Side-chain recognition between a minibinder and a DUF5405 protein

The target was a DUF5405 domain-containing protein from Yersiniaceae.

Target sequence: MGECPRVIINGVYAIMKTNSTDYILADVKTDKKTRQVYYPSVAVYSSELKLTADIINLCAKRAVFLKTINSIRELMSEGHRIAELCQQAINQLNKESEQ

Starting binder sequence: NIFFNFKNMNSEERIEFMENFVKLIILLLDSVPEISPESKIKQYKEAISITRKYFDDSNKRARKLVRILKEEIEKLEQ

Folding the sequences together gives this model.
């Protein structure tokens, strides 16, 4: 029953903490046949700020491709929203690791 | 404001974040042909203003970012 703690960002990424200093960034995917959600790893980070910067970049690129943002002002607003989500996720994971 | 975390960043982290931000702006404006050249120029000028707000002329990497943004504007004015 033991589950690795994870926090979902923007419905499409997961952040997990494997030890006191490192974070794993993963995609959130659904297997079309089994309908099970799984989390393939994308990268490992030892810096919270680098993790956050990369998630902002990934989510902003996605928003550009999906045409949900079309200006620098929308980009800045989306980046801020993602940064706040990342900070909340990191805080939650750090609290859980302190037990 | 995307720069909310600058207070917690050292100088290397700040310039690195700005470099990534400028790359993302160029990607955005190159990816959306519906944005007029005039609007793209206005937005690149806004990006220059943002860069100068957080970095003074002594920062060589920030000066490079401003130069890159000016080059993007020049391409659009041709």
């Amino acid at each position: 029953m033991g589950e690795c703690p994870r926090v979902i960002i923007n419905g499409v990424y997961a952040i997990m903490k494997t030890n006191s200093t490192d974070y794993i960034l993963a995609d959130v995917k659904t297997d079309k046949k089994t309908r099970q959600v799984y989390y393939p790893s994308v990268a490992v980070y030892s810096s919270e700020l680098k993790l956050t910067a990369d998630i902002i970049n990934l989510c902003a690129k996605r928003a550009v491709f999906l045409k949900t943002i079309n200006s620098i002002r929308e980009l800045m607003s989306e980046g801020h929203r993602i940064a706040e989500l990342c900070q909340q996720a990191i805080n939650q994971l750090n609290k859980e690791s302190e037990q | 404001n995307i720069f909310f975390n600058f207070k917690n960043m050292n100088s290397e982290e700040r310039i690195e974040f700005m470099e990534n931000f400028v790359k993302l702006i160029i990607l955005l404006l190159d990816s959306v042909p519906e944005i007029s050249p005039e609007s793209k120029i206005k937005q690149y000028k806004e990006a220059i203003s943002i860069t100068r707000k957080y970095f003074d002329d002594s920062n060589k990497r920030a000066r490079k970012l401003v130069r890159i943004l000016k080059e993007e504007i020049e391409k659009l004015e041709q």

Every complex described here was modeled, and every binding outcome was a prediction drawn from those models rather than a measurement.

Round 1. The change Q43I, in the binder's third helix, was disfavored by the calculation. Gln43 had rested against target Ser71 and Ile72 and hydrogen-bonded to the Ile72 backbone. An isoleucine side chain cannot make that bond, a plausible cost, although the variant's placement was too uncertain to assign new contacts. The starting design was retained.

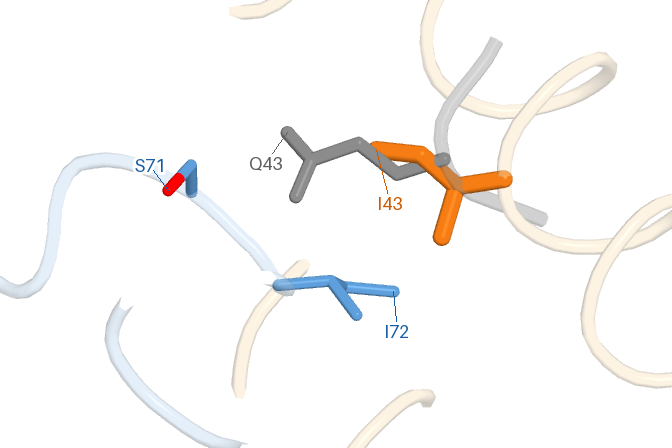
Q43I beside target Ser71 and Ile72, with the old side chain in gray, the new one in orange and target residues in blue. Each close-up shows one of several predicted models, with close polar atoms joined by dashes; the description keeps to bonds found in a majority of the models.

Round 2. Together, I2Y and Y44L ranked higher and were carried forward. In the binder's N-terminal loop, Tyr2 kept the isoleucine's contacts with target Ile56, Met76 and Gly79, while also reaching Leu75 and hydrogen-bonding to Asn57. In the third helix, Tyr44 had only grazed target Ile72, and Leu44 made no lasting contact. Tyr2 therefore seemed the likelier contributor, but the changes were not separated.

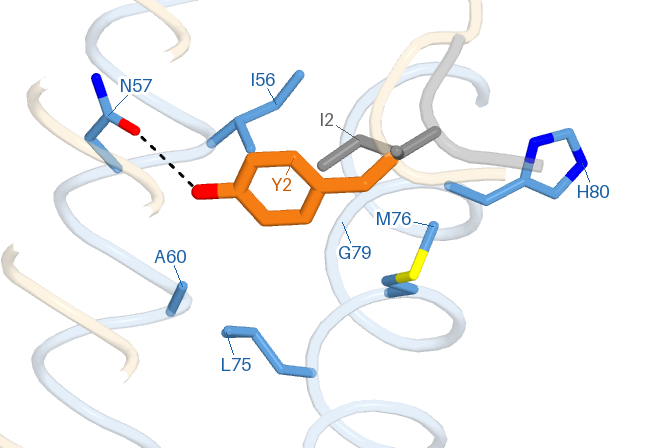
I2Y among target residues including Ile56, Asn57, Leu75 and Met76.

Round 3. Q43N ranked lower than the best design so far and was dropped. Asparagine still touched target Ile72 but lost the bond to its backbone and the contact with Ser71. An amide held one carbon closer to the binder apparently fitted this loop-to-helix junction less well.

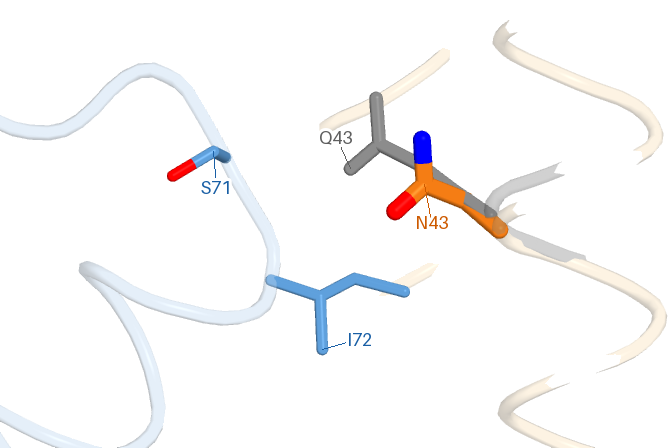
Q43N next to target Ser71 and Ile72.

Round 4. The predicted effect of Y2A was strongly negative, and Tyr2 stayed. Alanine kept none of the ring's packing against target Ile56, Leu75, Met76 and Gly79, nor the bond to Asn57. Nearby, binder Asn1 lost its backbone hydrogen bond to target His80, and binder Phe4 left target Ala83, suggesting that the large side chain anchored the whole N-terminal segment.

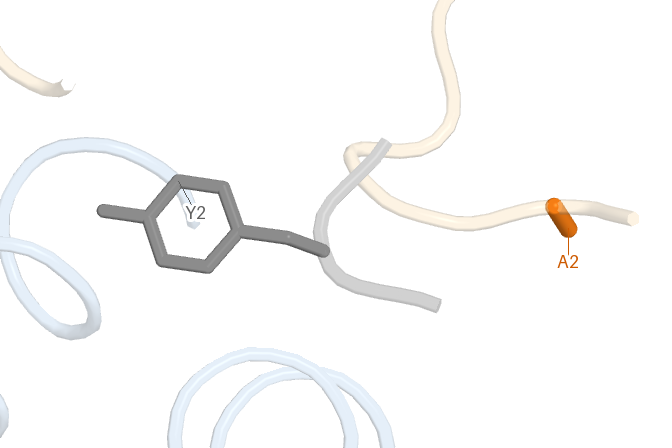
Y2A, with the old binder laid onto the new pose and no target residue near enough to draw.

Round 5. The pair N1Q and F17I was predicted to be harmful and was set aside. Gln1 lay against target His80 without the backbone hydrogen bond of Asn1. In the second helix, Ile17 touched target Ala53 as Phe17 had. Binder Tyr2 also lost its contacts with target Asn57, Leu75 and Met76, so either change may have acted by unsettling that anchor.

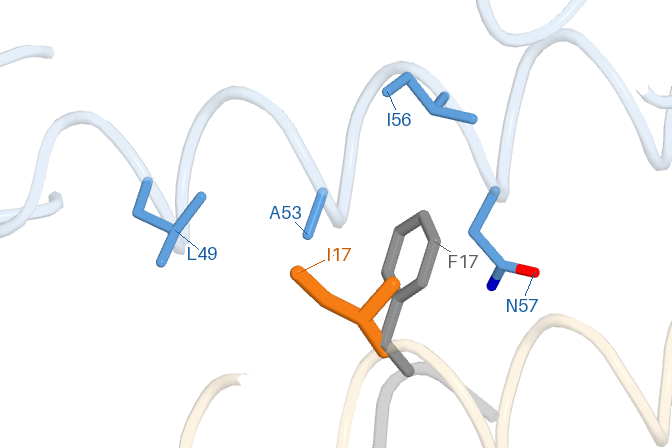
F17I with target Leu49, Ala53, Ile56 and Asn57.

Round 6. N5L, in the first helix, was strongly favored by the calculation and joined the best design so far. Asn5 had touched only target Leu49, whereas Leu5 covered Leu49, Thr52 and Ala53. A hydrophobic side chain probably suited this largely nonpolar helical surface better than an amide. The gain came despite the loss of two polar links, from binder Tyr2 to target Asn57 and from binder Glu16 to target Lys50.

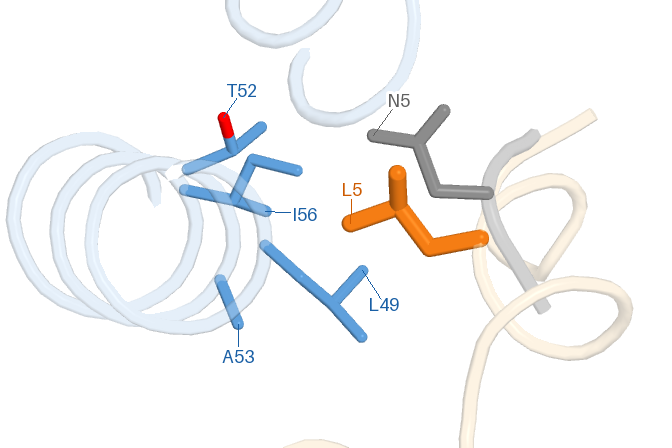
N5L facing target Leu49, Thr52, Ala53 and Ile56.

Round 7. A variant combining Y2F, L24I and S31M ranked far lower and was discarded. Phe2 lacked the tyrosine's contact with target Leu75. In the second helix, Ile24 traded target Lys61 for Asn57 and Ala60, and Met31 added packing against target Val64 and Phe65. Binder Leu5 meanwhile lost target Leu49 and Ala53. Losses near the N-terminus may have outweighed the additions, but this round could not single out a cause.

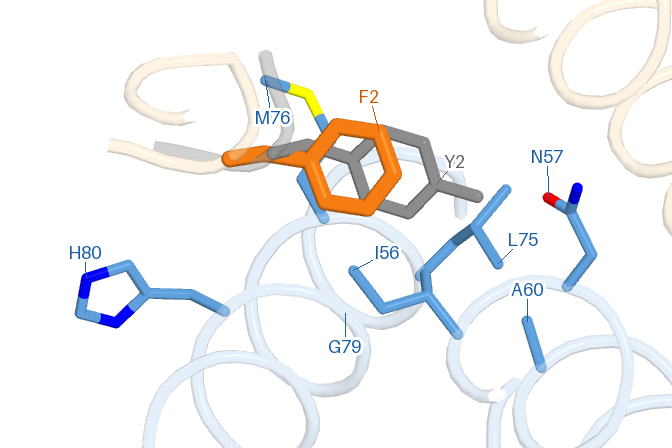
Y2F amid target residues including Ile56, Leu75, Met76 and Gly79.

Round 8. S31L was predicted to be harmless but of no clear benefit, so Ser31 was retained. Leucine preserved the backbone hydrogen bond to target Lys67 and added nonpolar contacts with Val64 and Phe65, while binder Val32 lost touch with target Asn70. The contacts did not show why the extra packing brought no advantage.

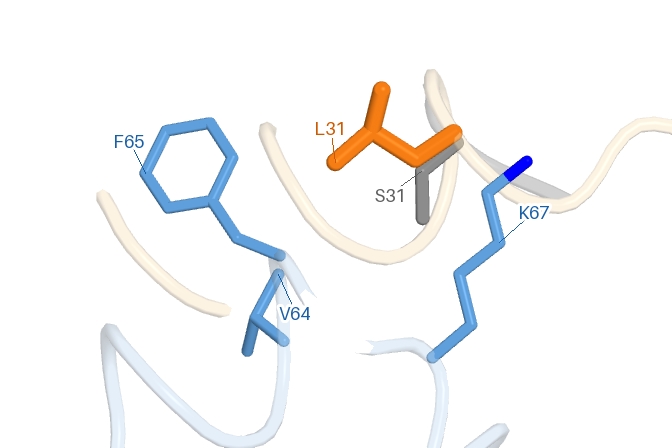
S31L near target Val64, Phe65 and Lys67.

Round 9. The calculation strongly disfavored the combination of M9F, E13I and N20S.

Phe9, in a binder loop, added target Ala53 to the methionine's contact with Leu49.

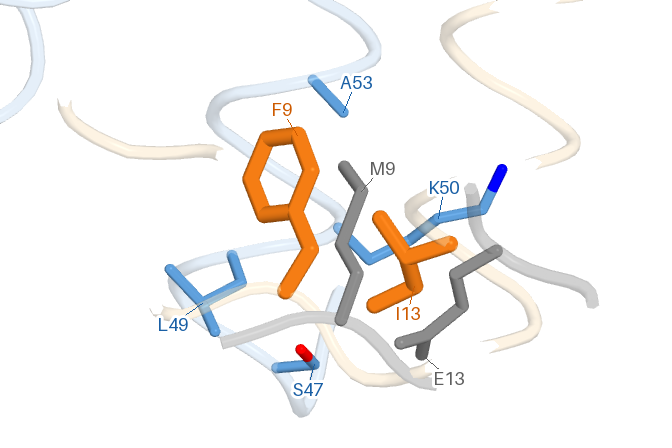
E13I and M9F with target Ser47, Leu49, Lys50 and Ala53.

Round 10. F21Y with S31Q had a strongly negative predicted effect, and neither was kept. Phe21, in the second helix, had nestled against target Ile72, Leu75 and Met76, which Tyr21 only skimmed. Gln31 hardly reached the target and lacked the backbone bond to Lys67. A hydroxyl facing three hydrophobic side chains was a plausible liability, although its share of the effect was not isolated.

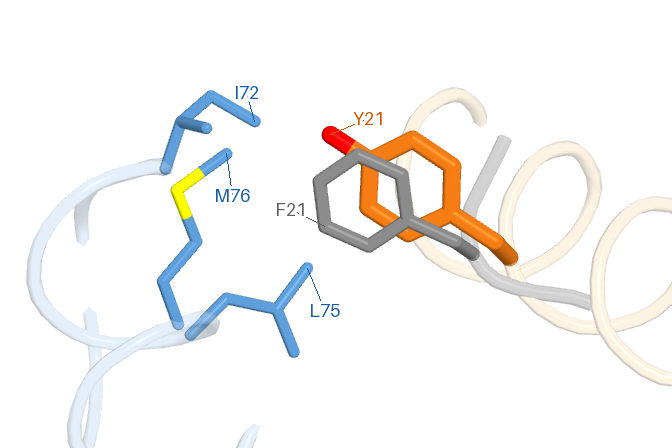
F21Y opposite target Ile72, Leu75 and Met76.

Round 11. Y2F alone ranked far lower, leaving Tyr2 in place. Phenylalanine kept target Met76 and Gly79 but lost Ile56 and Leu75, and binder Phe3 and Leu5 lost contacts too. The hydrogen bond to target Asn57 had been absent since round 6, so it offered no simple explanation. The hydroxyl may instead have helped seat the ring and its neighbors. This change could have sufficed for the result in round 7.

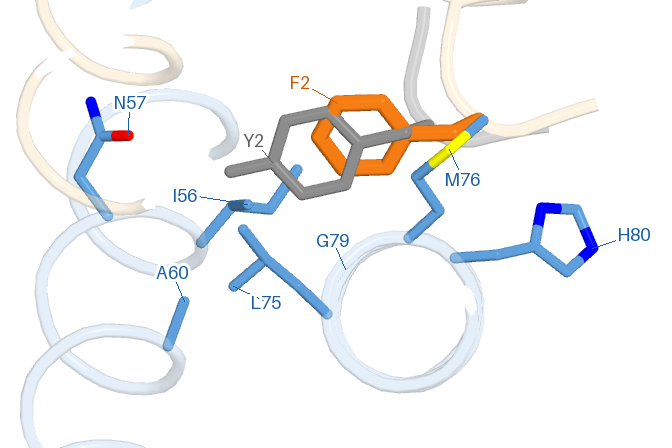
Y2F with target residues including Ile56, Asn57, Leu75 and Met76.

Round 12. M9Q and L24E were together predicted to be very harmful and were rejected. Gln9 touched target Leu49 as methionine had. Glu24 stayed against target Lys61 without forming a salt bridge, and lost the leucine's contact with Leu75. Placing polar groups on nonpolar surface was a likely cost at either position.

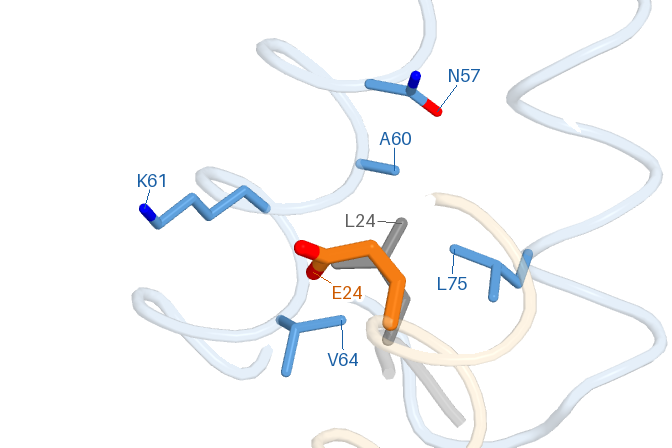
L24E among target Asn57, Ala60, Lys61, Val64 and Leu75.

Round 13. I25V, S31L and V32H had a positive predicted effect, and all three were carried forward. In the second helix, Val25 preserved the contact with target Ile72, and Leu31 again added Val64 and Phe65. Just beyond that helix, Val32 had touched only target Asn70, whereas His32 also met Lys67 and hydrogen-bonded to the Ile69 backbone. Since S31L alone had been neutral, this polar fit to the target loop was a reasonable but unproven explanation.

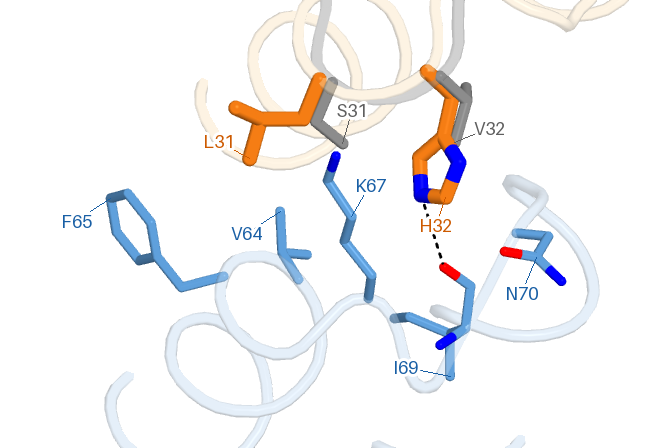
S31L and V32H alongside target Val64, Phe65, Lys67, Ile69 and Asn70.

Round 14. V25W was strongly disfavored, and Val25 remained. Tryptophan extended beyond target Ile72 to Leu75 and Met76, but binder Tyr2 lost target Ile56 and Leu75, and binder Leu5 lost target Leu49. The bulky indole probably crowded a surface that other binder residues already occupied.

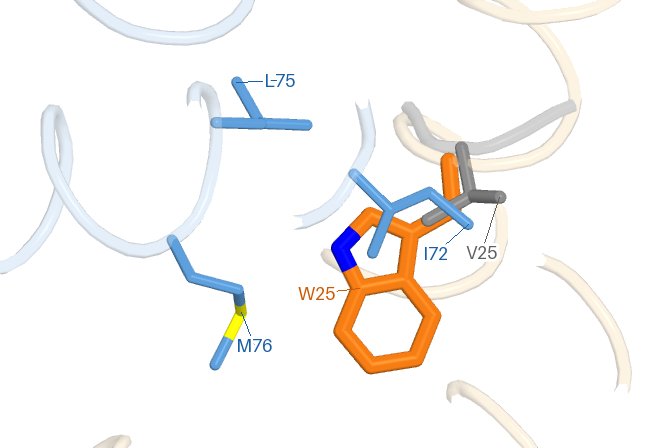
V25W against target Ile72, Leu75 and Met76.

Round 15. H32R ranked about level with the best design so far and was not adopted. Arginine reproduced the histidine's contacts and added hydrogen bonds to target Asn70 and the Val64 backbone. Binder Leu28 lost target Ile69, however, and binder Leu31 lost target Val64, perhaps offsetting the new bonds.

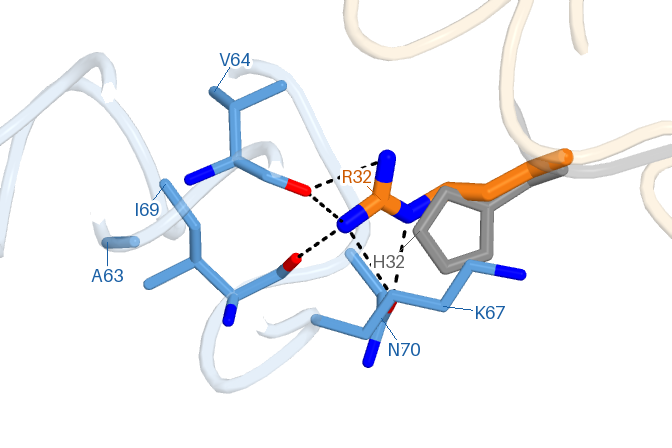
H32R beside target Ala63, Val64, Lys67, Ile69 and Asn70.

Round 16. For I50M, in the third helix, the predicted effect was neutral, and Ile50 stayed. Both side chains lay against target Met76, which appeared to accept either a branched or a straight hydrophobic partner.

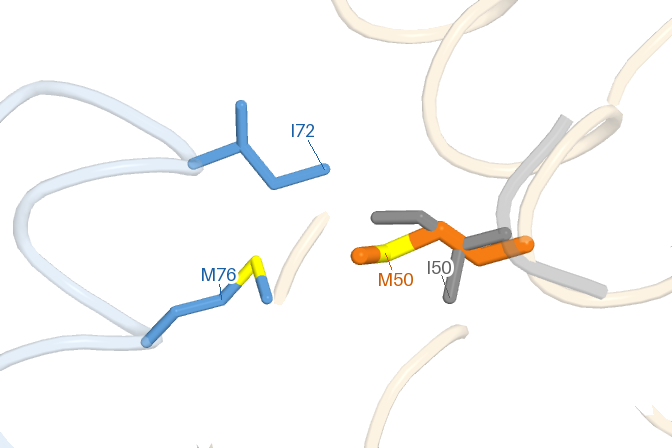
I50M near target Ile72 and Met76.

Round 17. F17L with Q43N ranked lower and was not kept. Phe17 had spanned target Ala53, Ile56 and Asn57, whereas Leu17 merely brushed Asn57. Asn43 retained the bond to the target Ile72 backbone this time, but again lost Ser71. Both smaller side chains covered less of the target, and either may have contributed.

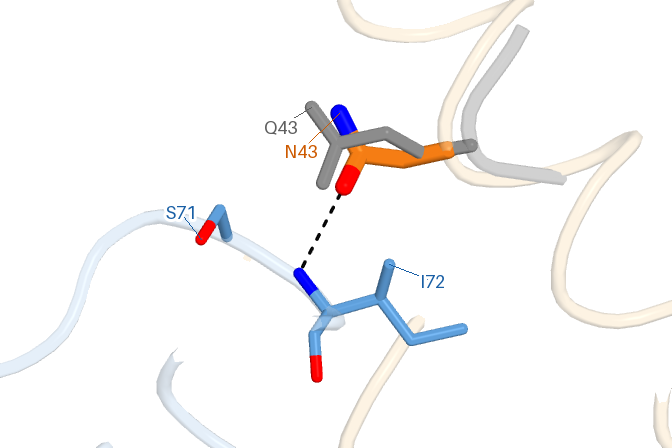
Q43N with target Ser71 and Ile72.

The best design overall came from round 13. It carried I2Y, N5L, I25V, S31L, V32H and Y44L, ranked far higher than the start, and had a confidently predicted interface.

Final binder sequence: NYFFLFKNMNSEERIEFMENFVKLVILLLDLHPEISPESKIKQLKEAISITRKYFDDSNKRARKLVRILKEEIEKLEQ

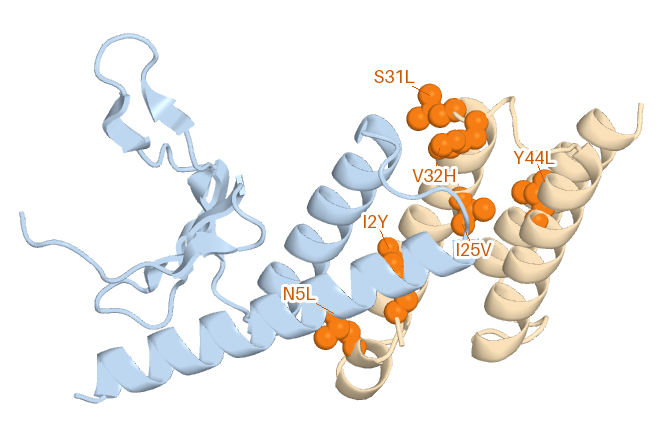
The whole final complex, with the target in pale blue, the binder in pale orange and side chains that differ from the start as orange spheres.

The predictions favored a binder that covered the target's helices with closely fitted, mostly hydrophobic side chains. The clearest preferences were tyrosine at position 2, against target Ile56, Leu75, Met76 and Gly79, and leucine at position 5, against target Leu49, Thr52 and Ala53. Binder Phe17, Phe21 and Leu24 continued this surface, although they were changed only in combinations. Around the target loop, the favored designs offered polar side chains to the backbone: glutamine at binder position 43, and histidine or arginine at 32. Position 31 tolerated serine or leucine, and position 50 isoleucine or methionine. The calculations argued against removing the ring or hydroxyl of Tyr2, shortening Gln43 or making it nonpolar, placing tryptophan at 25 and, less directly, adding polar groups at 21 or 24.